User: One arginine stands out at this site: it lies on a helix near the target's C-terminal end, and four residues of the starting binder touch it. The target is a cyclic nucleotide-binding domain-containing protein from unclassified Chloroflexota, and the binder is a 68-residue minibinder. Here are the sequences.

Target: MDNLAESLKQVPLLGALSTEQLQMLARLATIKNFGKGKKIIQQGEPGAGLFVILDGTVEVTVKPNPTASEIKITTLSQGDFFGEMALIDGFPRSATITALSETRVVELGRWVFLDAMRREPSIGVALVPILTRRIRELEQYRHQHQAEYTAS
Starting binder: MTEAEIFASLSPEEQVAVRQMREIAFIDFVVEEAPDIDDDDLKEGAEIARKMRELNKDIIEDIIRRHQ

Structure prediction before any mutation:
């Protein structure tokens, strides 16, 4: 249990949380196992939660459009995480995550996370500065890329 | 069309607006769940959410109109 809280602390979104807040979330998290070749997240599916790799490796792939071949983006291993933004926005996943080996993960589900925030509102309050920063970064990204992406 | 398909059909500018609106909705959720917490970061977040909602208003209304 204590190492699950330490695993969660490594996730940037959760980095501002106190030890007590992280331990509360760790008690609600579950450990899951995926065999080689199993998809943990499929591109386009609604976000289900945050995952932190305890051991094993996964491959991150993307189809740029429905007819394209999958493109390998990177691999992730012990201590890495994915699905962080699913906790906040529930947004359709932008990539597929597939186990390359037998893989153990900590999963913190979106609905469990939201329920924890209802019971302990200080968790949500601690996240607000991170969210306002991301809102501003998205605005900067829009201005940087608008001229590059409007030619279609 | 699914939610994923609709989002994929949007321009980059429209996609940013949609992402921002979802993060703003999360901030609104935090404000609703913490009515008695007097916190400067929460107040700032609420004000940013208000401003960005107004800036995105026309873009979001147009997206909704196109998909009715």
């Amino acid at each position: 249990m204590d190492n699950l809280a330490e695993s969660l602390k490594q996730v940037p979104l959760l980095g501002a949380l106190s030890t007590e807040q992280l331990q509360m979330l760790a008690r609600l998290a579950t450990i899951k196992n995926f065999g080689k070749g199993k998809k943990i997240i499929q591109q386009g599916e609604p976000g289900a939660g945050l995952f932190v790799i305890l051991d094993g490796t996964v491959e991150v792939t993307v189809k740029p459009n429905p007819t394209a071949s999958e493109i390998k983006i990177t691999t992730l291993s012990q201590g890495d995480f994915f699905g962080e933004m699913a906790l906040i926005d529930g947004f359709p996943r932008s990539a597929t995550i597939t186990a390359l080996s037998e893989t153990r993960v900590v999963e913190l589900g979106r609905w469990v996370f939201l329920d924890a925030m209802r019971r302990e509102p200080s968790i949500g309050v601690a996240l607000v500065p991170i969210l306002t920063r991301r809102i501003r970064e998205l605005e900067q990204y829009r201005h940087q890329h608008q001229a590059e992406y409007t030619a279609s | 069309m699914t939610e994923a398909e609709i989002f994929a059909s949007l321009s980059p500018e429209e996609q940013v607006a949609v992402r921002q609106m979802r993060e703003i909705a999360f901030i609104d959720f935090v404000v609703e769940e913490a009515p008695d917490i007097d916190d400067d970061d929460l107040k700032e977040g609420a004000e940013i959410a208000r401003k960005m909602r107004e800036l995105n208003k026309d873009i979001i209304e147009d997206i909704i109109r196109r998909h009715q």

The arginine is the target's R142. What holds it, and how far can these claims be trusted?

Reply: The binder's E13 and V16 pack against R142, while Q20 and N56 hydrogen-bond to it. The structures and the verdicts here are computed, not measured, so whether any of these designs really binds is unknown. Elsewhere, binder helix 2 lies along a greasy patch of the target that includes I88, F113, M117, L127 and L131.

User: Take G45T first. G45 is on binder helix 3, with only slight contact to the target's V128 and T132. What does a threonine do there?

Reply: This substitution is predicted to be harmful, so G45 stays. T45 does gain a hydrogen bond to the target's T132, but Q20 loses its hydrogen bond to the backbone of I135, and V16 loses its contacts with L138 and R142. Perhaps there is little room for a side chain here.

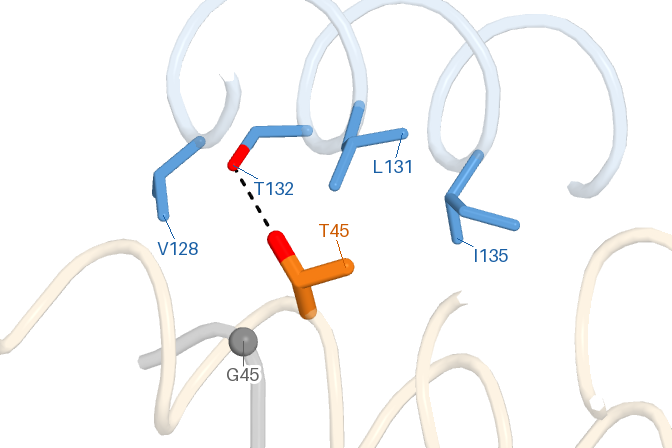
G45T, with the old side chain in gray, the new one in orange and the target's V128, L131, T132 and I135 in blue. Throughout, dashed lines are the polar contacts of just the one model drawn; the discussion ignores those that don't recur across predictions.

User: Further along helix 3, M52 packs against the target's I135. How does M52W fare?

Reply: Computed binding stays about level, and the working design keeps M52. W52 leaves I135 and instead packs against E139, with a hydrogen bond to it. One contact is traded for another, which may be why little changes.

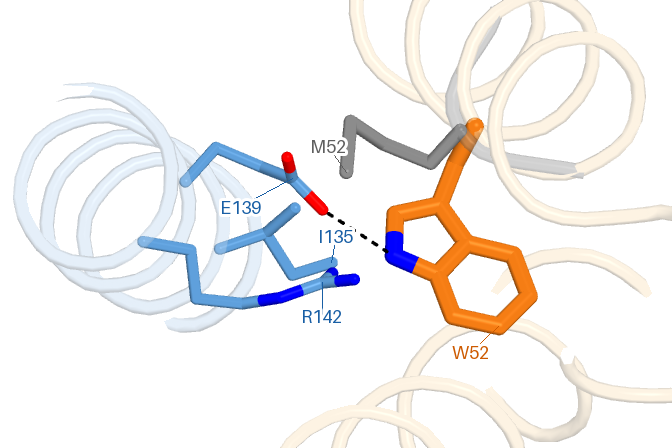
M52W beside the target's I135, E139 and R142.

User: N56, also on helix 3, hydrogen-bonds to the target's R142. What if it becomes arginine, N56R?

Reply: That mutant is predicted to bind worse, and N56 is retained. R56 forms a salt bridge with the target's E139, yet it also sits close to R142, and Q20 loses its own hydrogen bond to R142. Repulsion between two positive charges probably outweighs the new salt bridge.

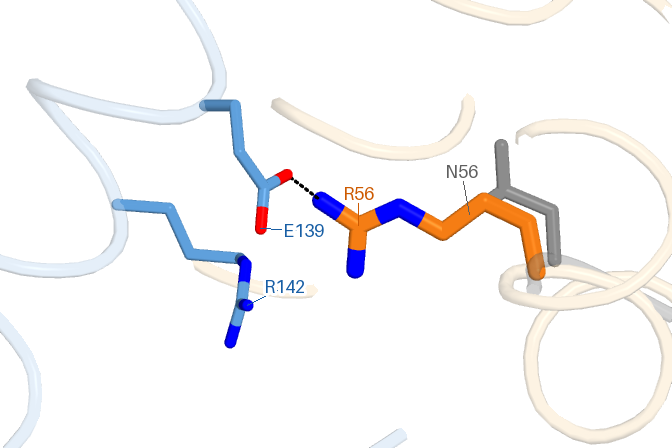
N56R beside the target's E139 and R142.

User: Now F29L, on helix 2. F29 packs against the target's L114, M117 and R118. Can a smaller side chain serve?

Reply: It is predicted to be advantageous, and L29 enters the working design. The contacts don't explain this, since L29 keeps only M117 of the three. A leucine may simply fit the space better than a bulky ring, while staying greasy.

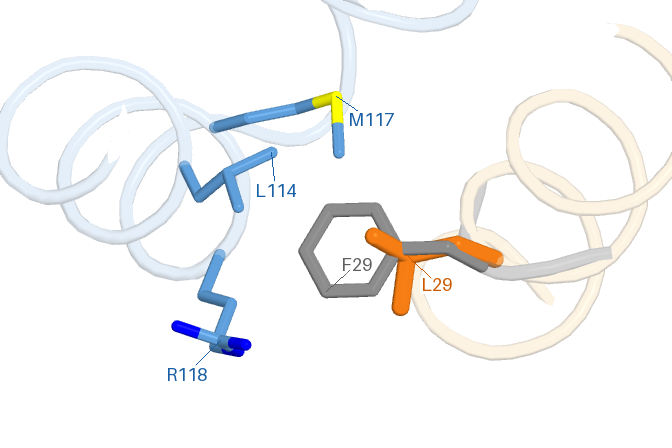
F29L beside the target's L114, M117 and R118.

User: With L29 in place, consider V16I. V16 is on helix 2 and touches the target's L138, Y141 and R142.

Reply: The substitution is predicted to be tolerated, with no real change, so V16 stays. I16 touches the same three residues. One extra carbon on an already greasy side chain seems to matter little here.

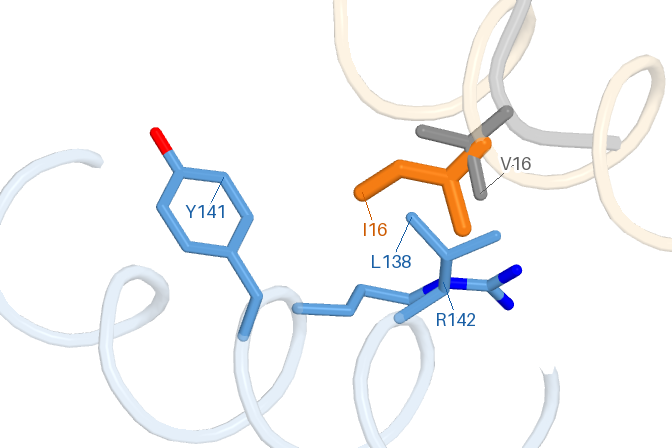
V16I beside the target's L138, Y141 and R142.

User: I27 packs against the target's L131 from helix 2. Would an aromatic ring do more, as in I27F?

Reply: Computed binding goes down, and I27 is kept. F27 touches I135 rather than L131, and Q20 loses both its packing against I135 and its hydrogen bond to that residue's backbone. Other contacts appear, including one from V30 to L131, but they don't make up for it. The ring is probably too large for this spot.

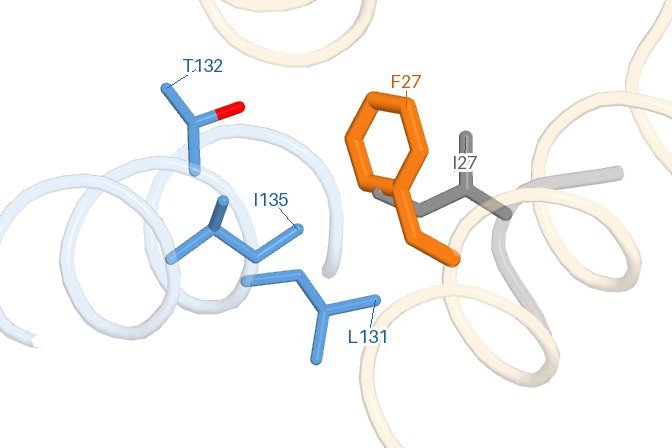
I27F beside the target's L131, T132 and I135.

User: D39 sits in the loop before helix 3, against the target's V125. Since V125 is greasy, what about D39L?

Reply: This one is predicted to be severely damaging, so D39 remains. The model gives no reliable placement for the mutant, so its contacts can't be read. One guess is that this loop needs a polar, charged residue more than it needs another greasy contact.

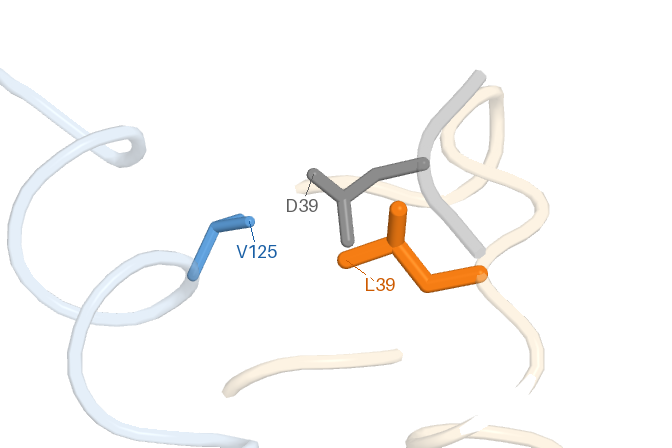
D39L beside the target's V125.

User: E23, on helix 2, packs against the target's I135. E23Q keeps nearly the same shape but drops the charge. Does that matter?

Reply: Apparently a great deal: the mutant is predicted to bind far worse, and E23 stays. Yet Q23 still touches I135 and adds M85, and the only contact lost is R19's with L138. The contacts don't account for so large a drop; the missing negative charge may.

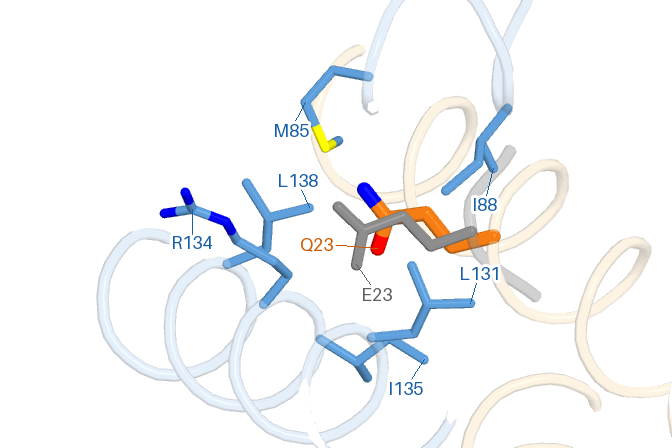
E23Q beside the target's M85, I88, L131, R134, I135 and L138.

User: F26 reaches the target's I88, F113, L114, M117, L127 and L131 from helix 2. What happens if F26G removes the side chain?

Reply: Computed binding falls sharply, and F26 is kept. The mutant has no dependable pose, so there are no new contacts to compare. Losing a large greasy side chain from a greasy patch is the likely cause.

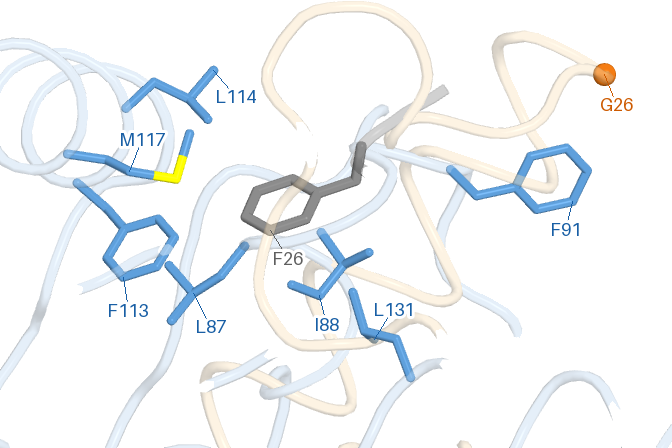
F26G laid onto the earlier design's pose, near the target's L87, I88, F91, F113, L114, M117 and L131.

User: Would a mid-sized side chain at the same place, F26T, do any better against those six residues?

Reply: It too is predicted to be strongly harmful, and F26 stays. T26 touches only L131, and the neighbouring L29 loses M117. Threonine is smaller and more polar than phenylalanine, so it probably can't fill the patch.

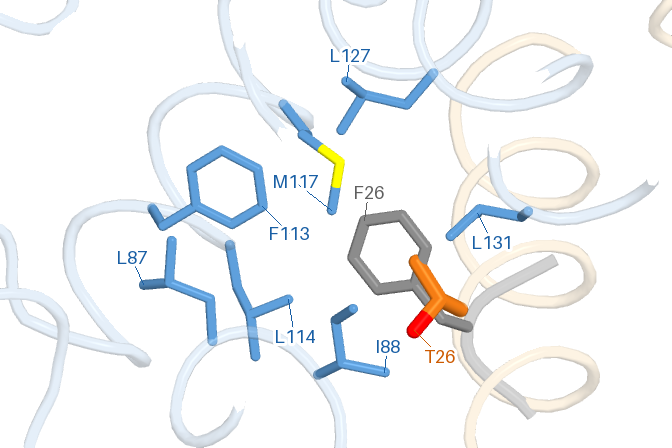
F26T near the target's L87, I88, F113, L114, M117, L127 and L131.

User: There is another phenylalanine, F7 on helix 1, packed against the target's F91. What does F7G do?

Reply: The substitution is predicted to be harmless, leaving computed binding about where it was, and the working design keeps F7. G7 has no lasting contact with the target. The ring-to-ring contact with F91 apparently contributes little.

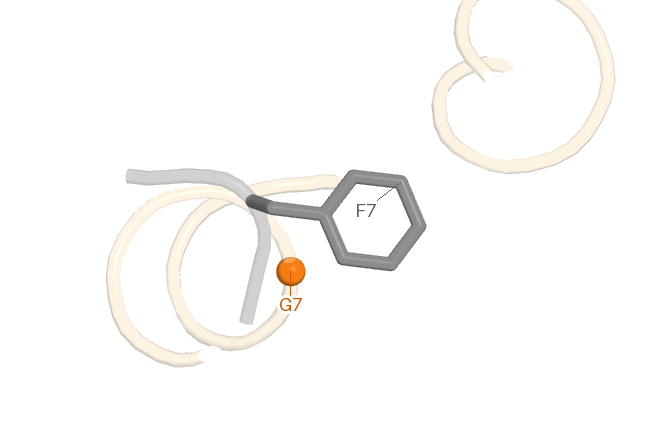
F7G, with the old binder laid onto the new pose; no target residue is close enough to be drawn.

User: Back on helix 2, E33 packs against the target's R118. E33I gives up a negative charge beside a positive one. Is that a poor trade?

Reply: No, it is predicted to be helpful, and I33 joins L29 in the working design. I33 still touches R118 and adds M117 and P121, while L42 gains contact with V125. A greasy side chain probably suits M117 and P121 better than a charged one.

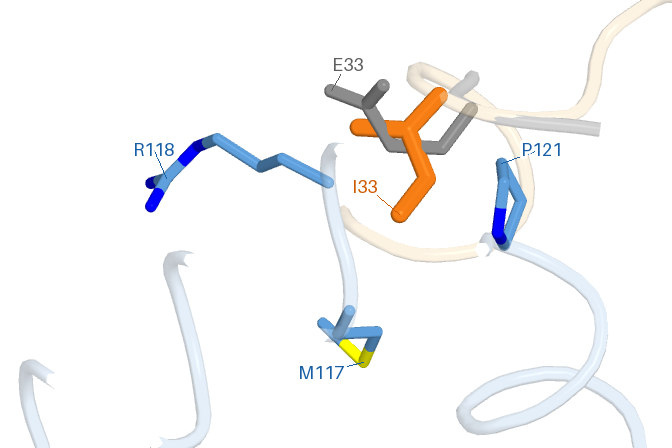
E33I beside the target's M117, R118 and P121.

User: M52 again, still packed against the target's I135. This time the substitution is M52F.

Reply: The mutant is predicted to bind better, so F52 is carried forward with L29 and I33. F52 keeps I135 and adds E139, and I48 now reaches I135 as well. Holding on to I135, which W52 gave up, may be what matters, though the tryptophan was tried in an earlier background.

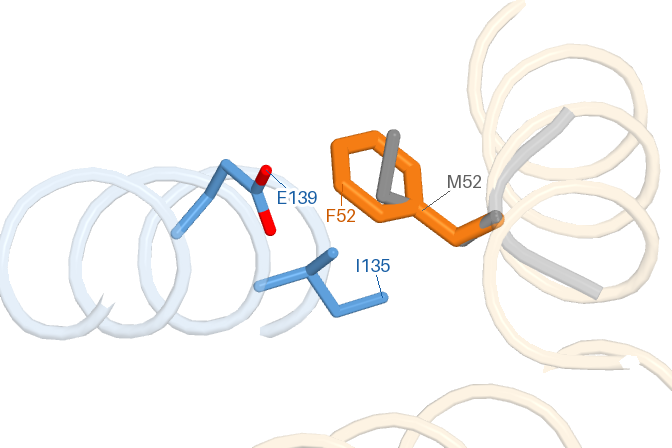
M52F beside the target's I135 and E139.

User: And E23 once more, now as E23L? The glutamate still packs against the target's I135.

Reply: It is predicted to be damaging, though less so than the glutamine was, and E23 stays. L23 touches both R134 and I135, but F26 swaps F113 for L114 and E3 loses P92. Both replacements remove the negative charge, which again may be the reason.

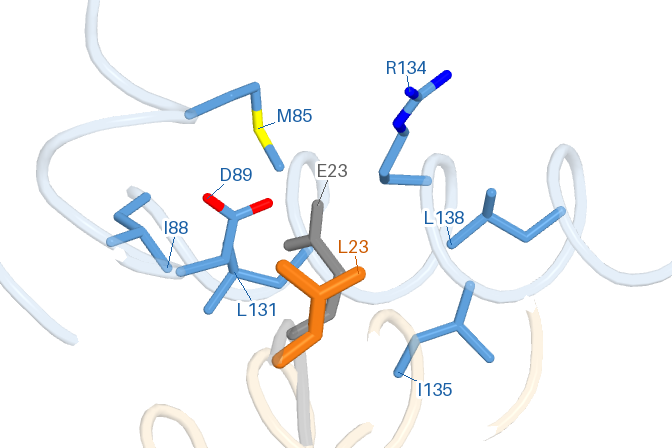
E23L beside the target's M85, I88, D89, L131, R134, I135 and L138.

User: Does V16I behave differently in the updated working design? V16 still touches the target's L138, Y141 and R142.

Reply: No, it is again predicted to be tolerated without gain, and V16 is kept. I16 meets the same three residues, so either greasy side chain seems to serve.

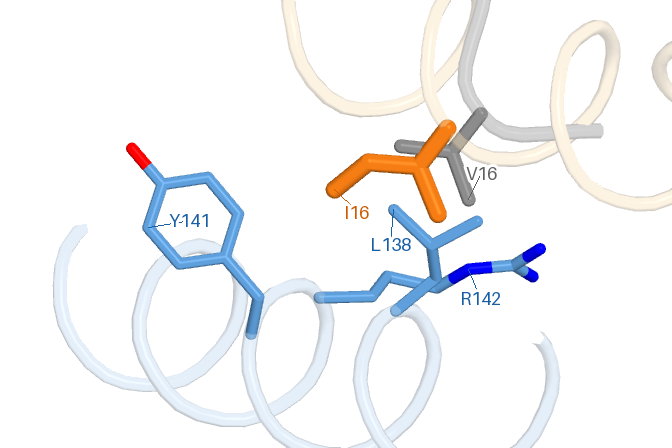
V16I in the updated design, beside the target's L138, Y141 and R142.

User: R22, on helix 2, packs against the target's D89 and F91. R22F would offer F91 a ring. What follows?

Reply: Computed binding drops steeply, and R22 stays. F22 touches the same two residues, while E3 loses P92 and F26 loses F113. The new ring can't offer D89 the positive charge that arginine did, which is a likely part of the cost.

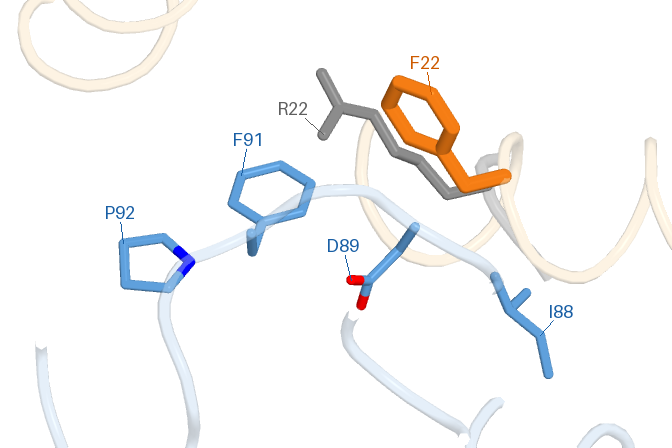
R22F beside the target's I88, D89, F91 and P92.

User: Finally G45 again, as G45R. The glycine still has only slight contact with the target's V128 and T132.

Reply: The mutant is predicted to bind worse, so G45 remains. R45 packs against V128, P129 and T132 and hydrogen-bonds to T132, but I37 and D39 lose V125, and D41 loses P129. As with threonine, new contacts come with a worse result, so a side chain of any size may disturb the fit.

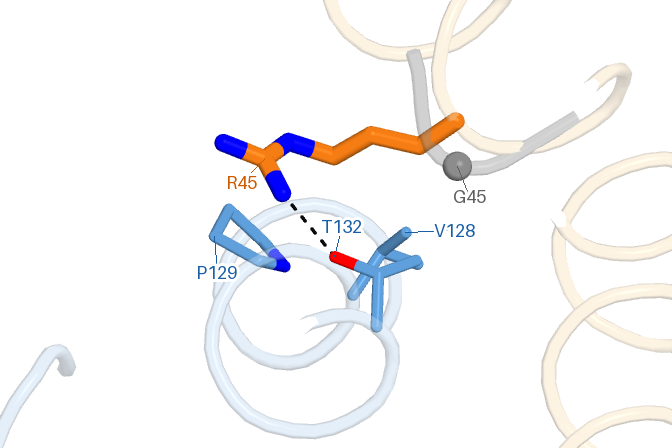
G45R beside the target's V128, P129 and T132.

User: Which design comes out on top?

Reply: The one carrying F29L, E33I and M52F, which is predicted to bind far better than the start.

Final binder: MTEAEIFASLSPEEQVAVRQMREIAFIDLVVEIAPDIDDDDLKEGAEIARKFRELNKDIIEDIIRRHQ

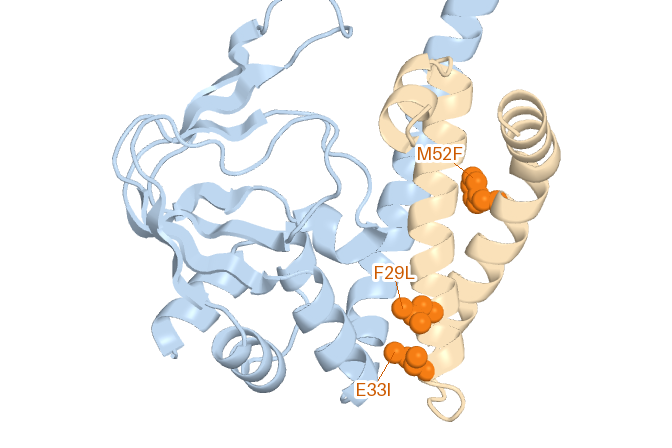
The whole final complex, with the target pale blue, the binder pale orange and the three changed side chains, L29, I33 and F52, as orange spheres.

User: So what does this target want from a binder?

Reply: The predictions favor a greasy face on helix 2. F26 should stay large and aromatic against I88, F113, M117, L127 and L131, since glycine and threonine both fail badly there. Leucine at 29 and isoleucine at 33 suit the area around M117, and isoleucine at 27 is preferred to phenylalanine.

Charge matters around that face. The predictions favor keeping R22 near the target's D89, and E23, where both uncharged replacements cost binding. D39 in the loop should not become leucine.

On helix 3, phenylalanine at 52 suits I135 and E139, while tryptophan brought no gain in an earlier background. N56 is a better partner for R142 than another arginine, and G45 is best left bare. Position 16 accepts valine or isoleucine, and F7 looks dispensable. Q20, with its hydrogen bonds to E139, R142 and the backbone of I135, looks worth keeping, but no substitution tested it.

Above all, a new contact is not a gain in itself: both G45 mutants added contacts and were still predicted to bind worse.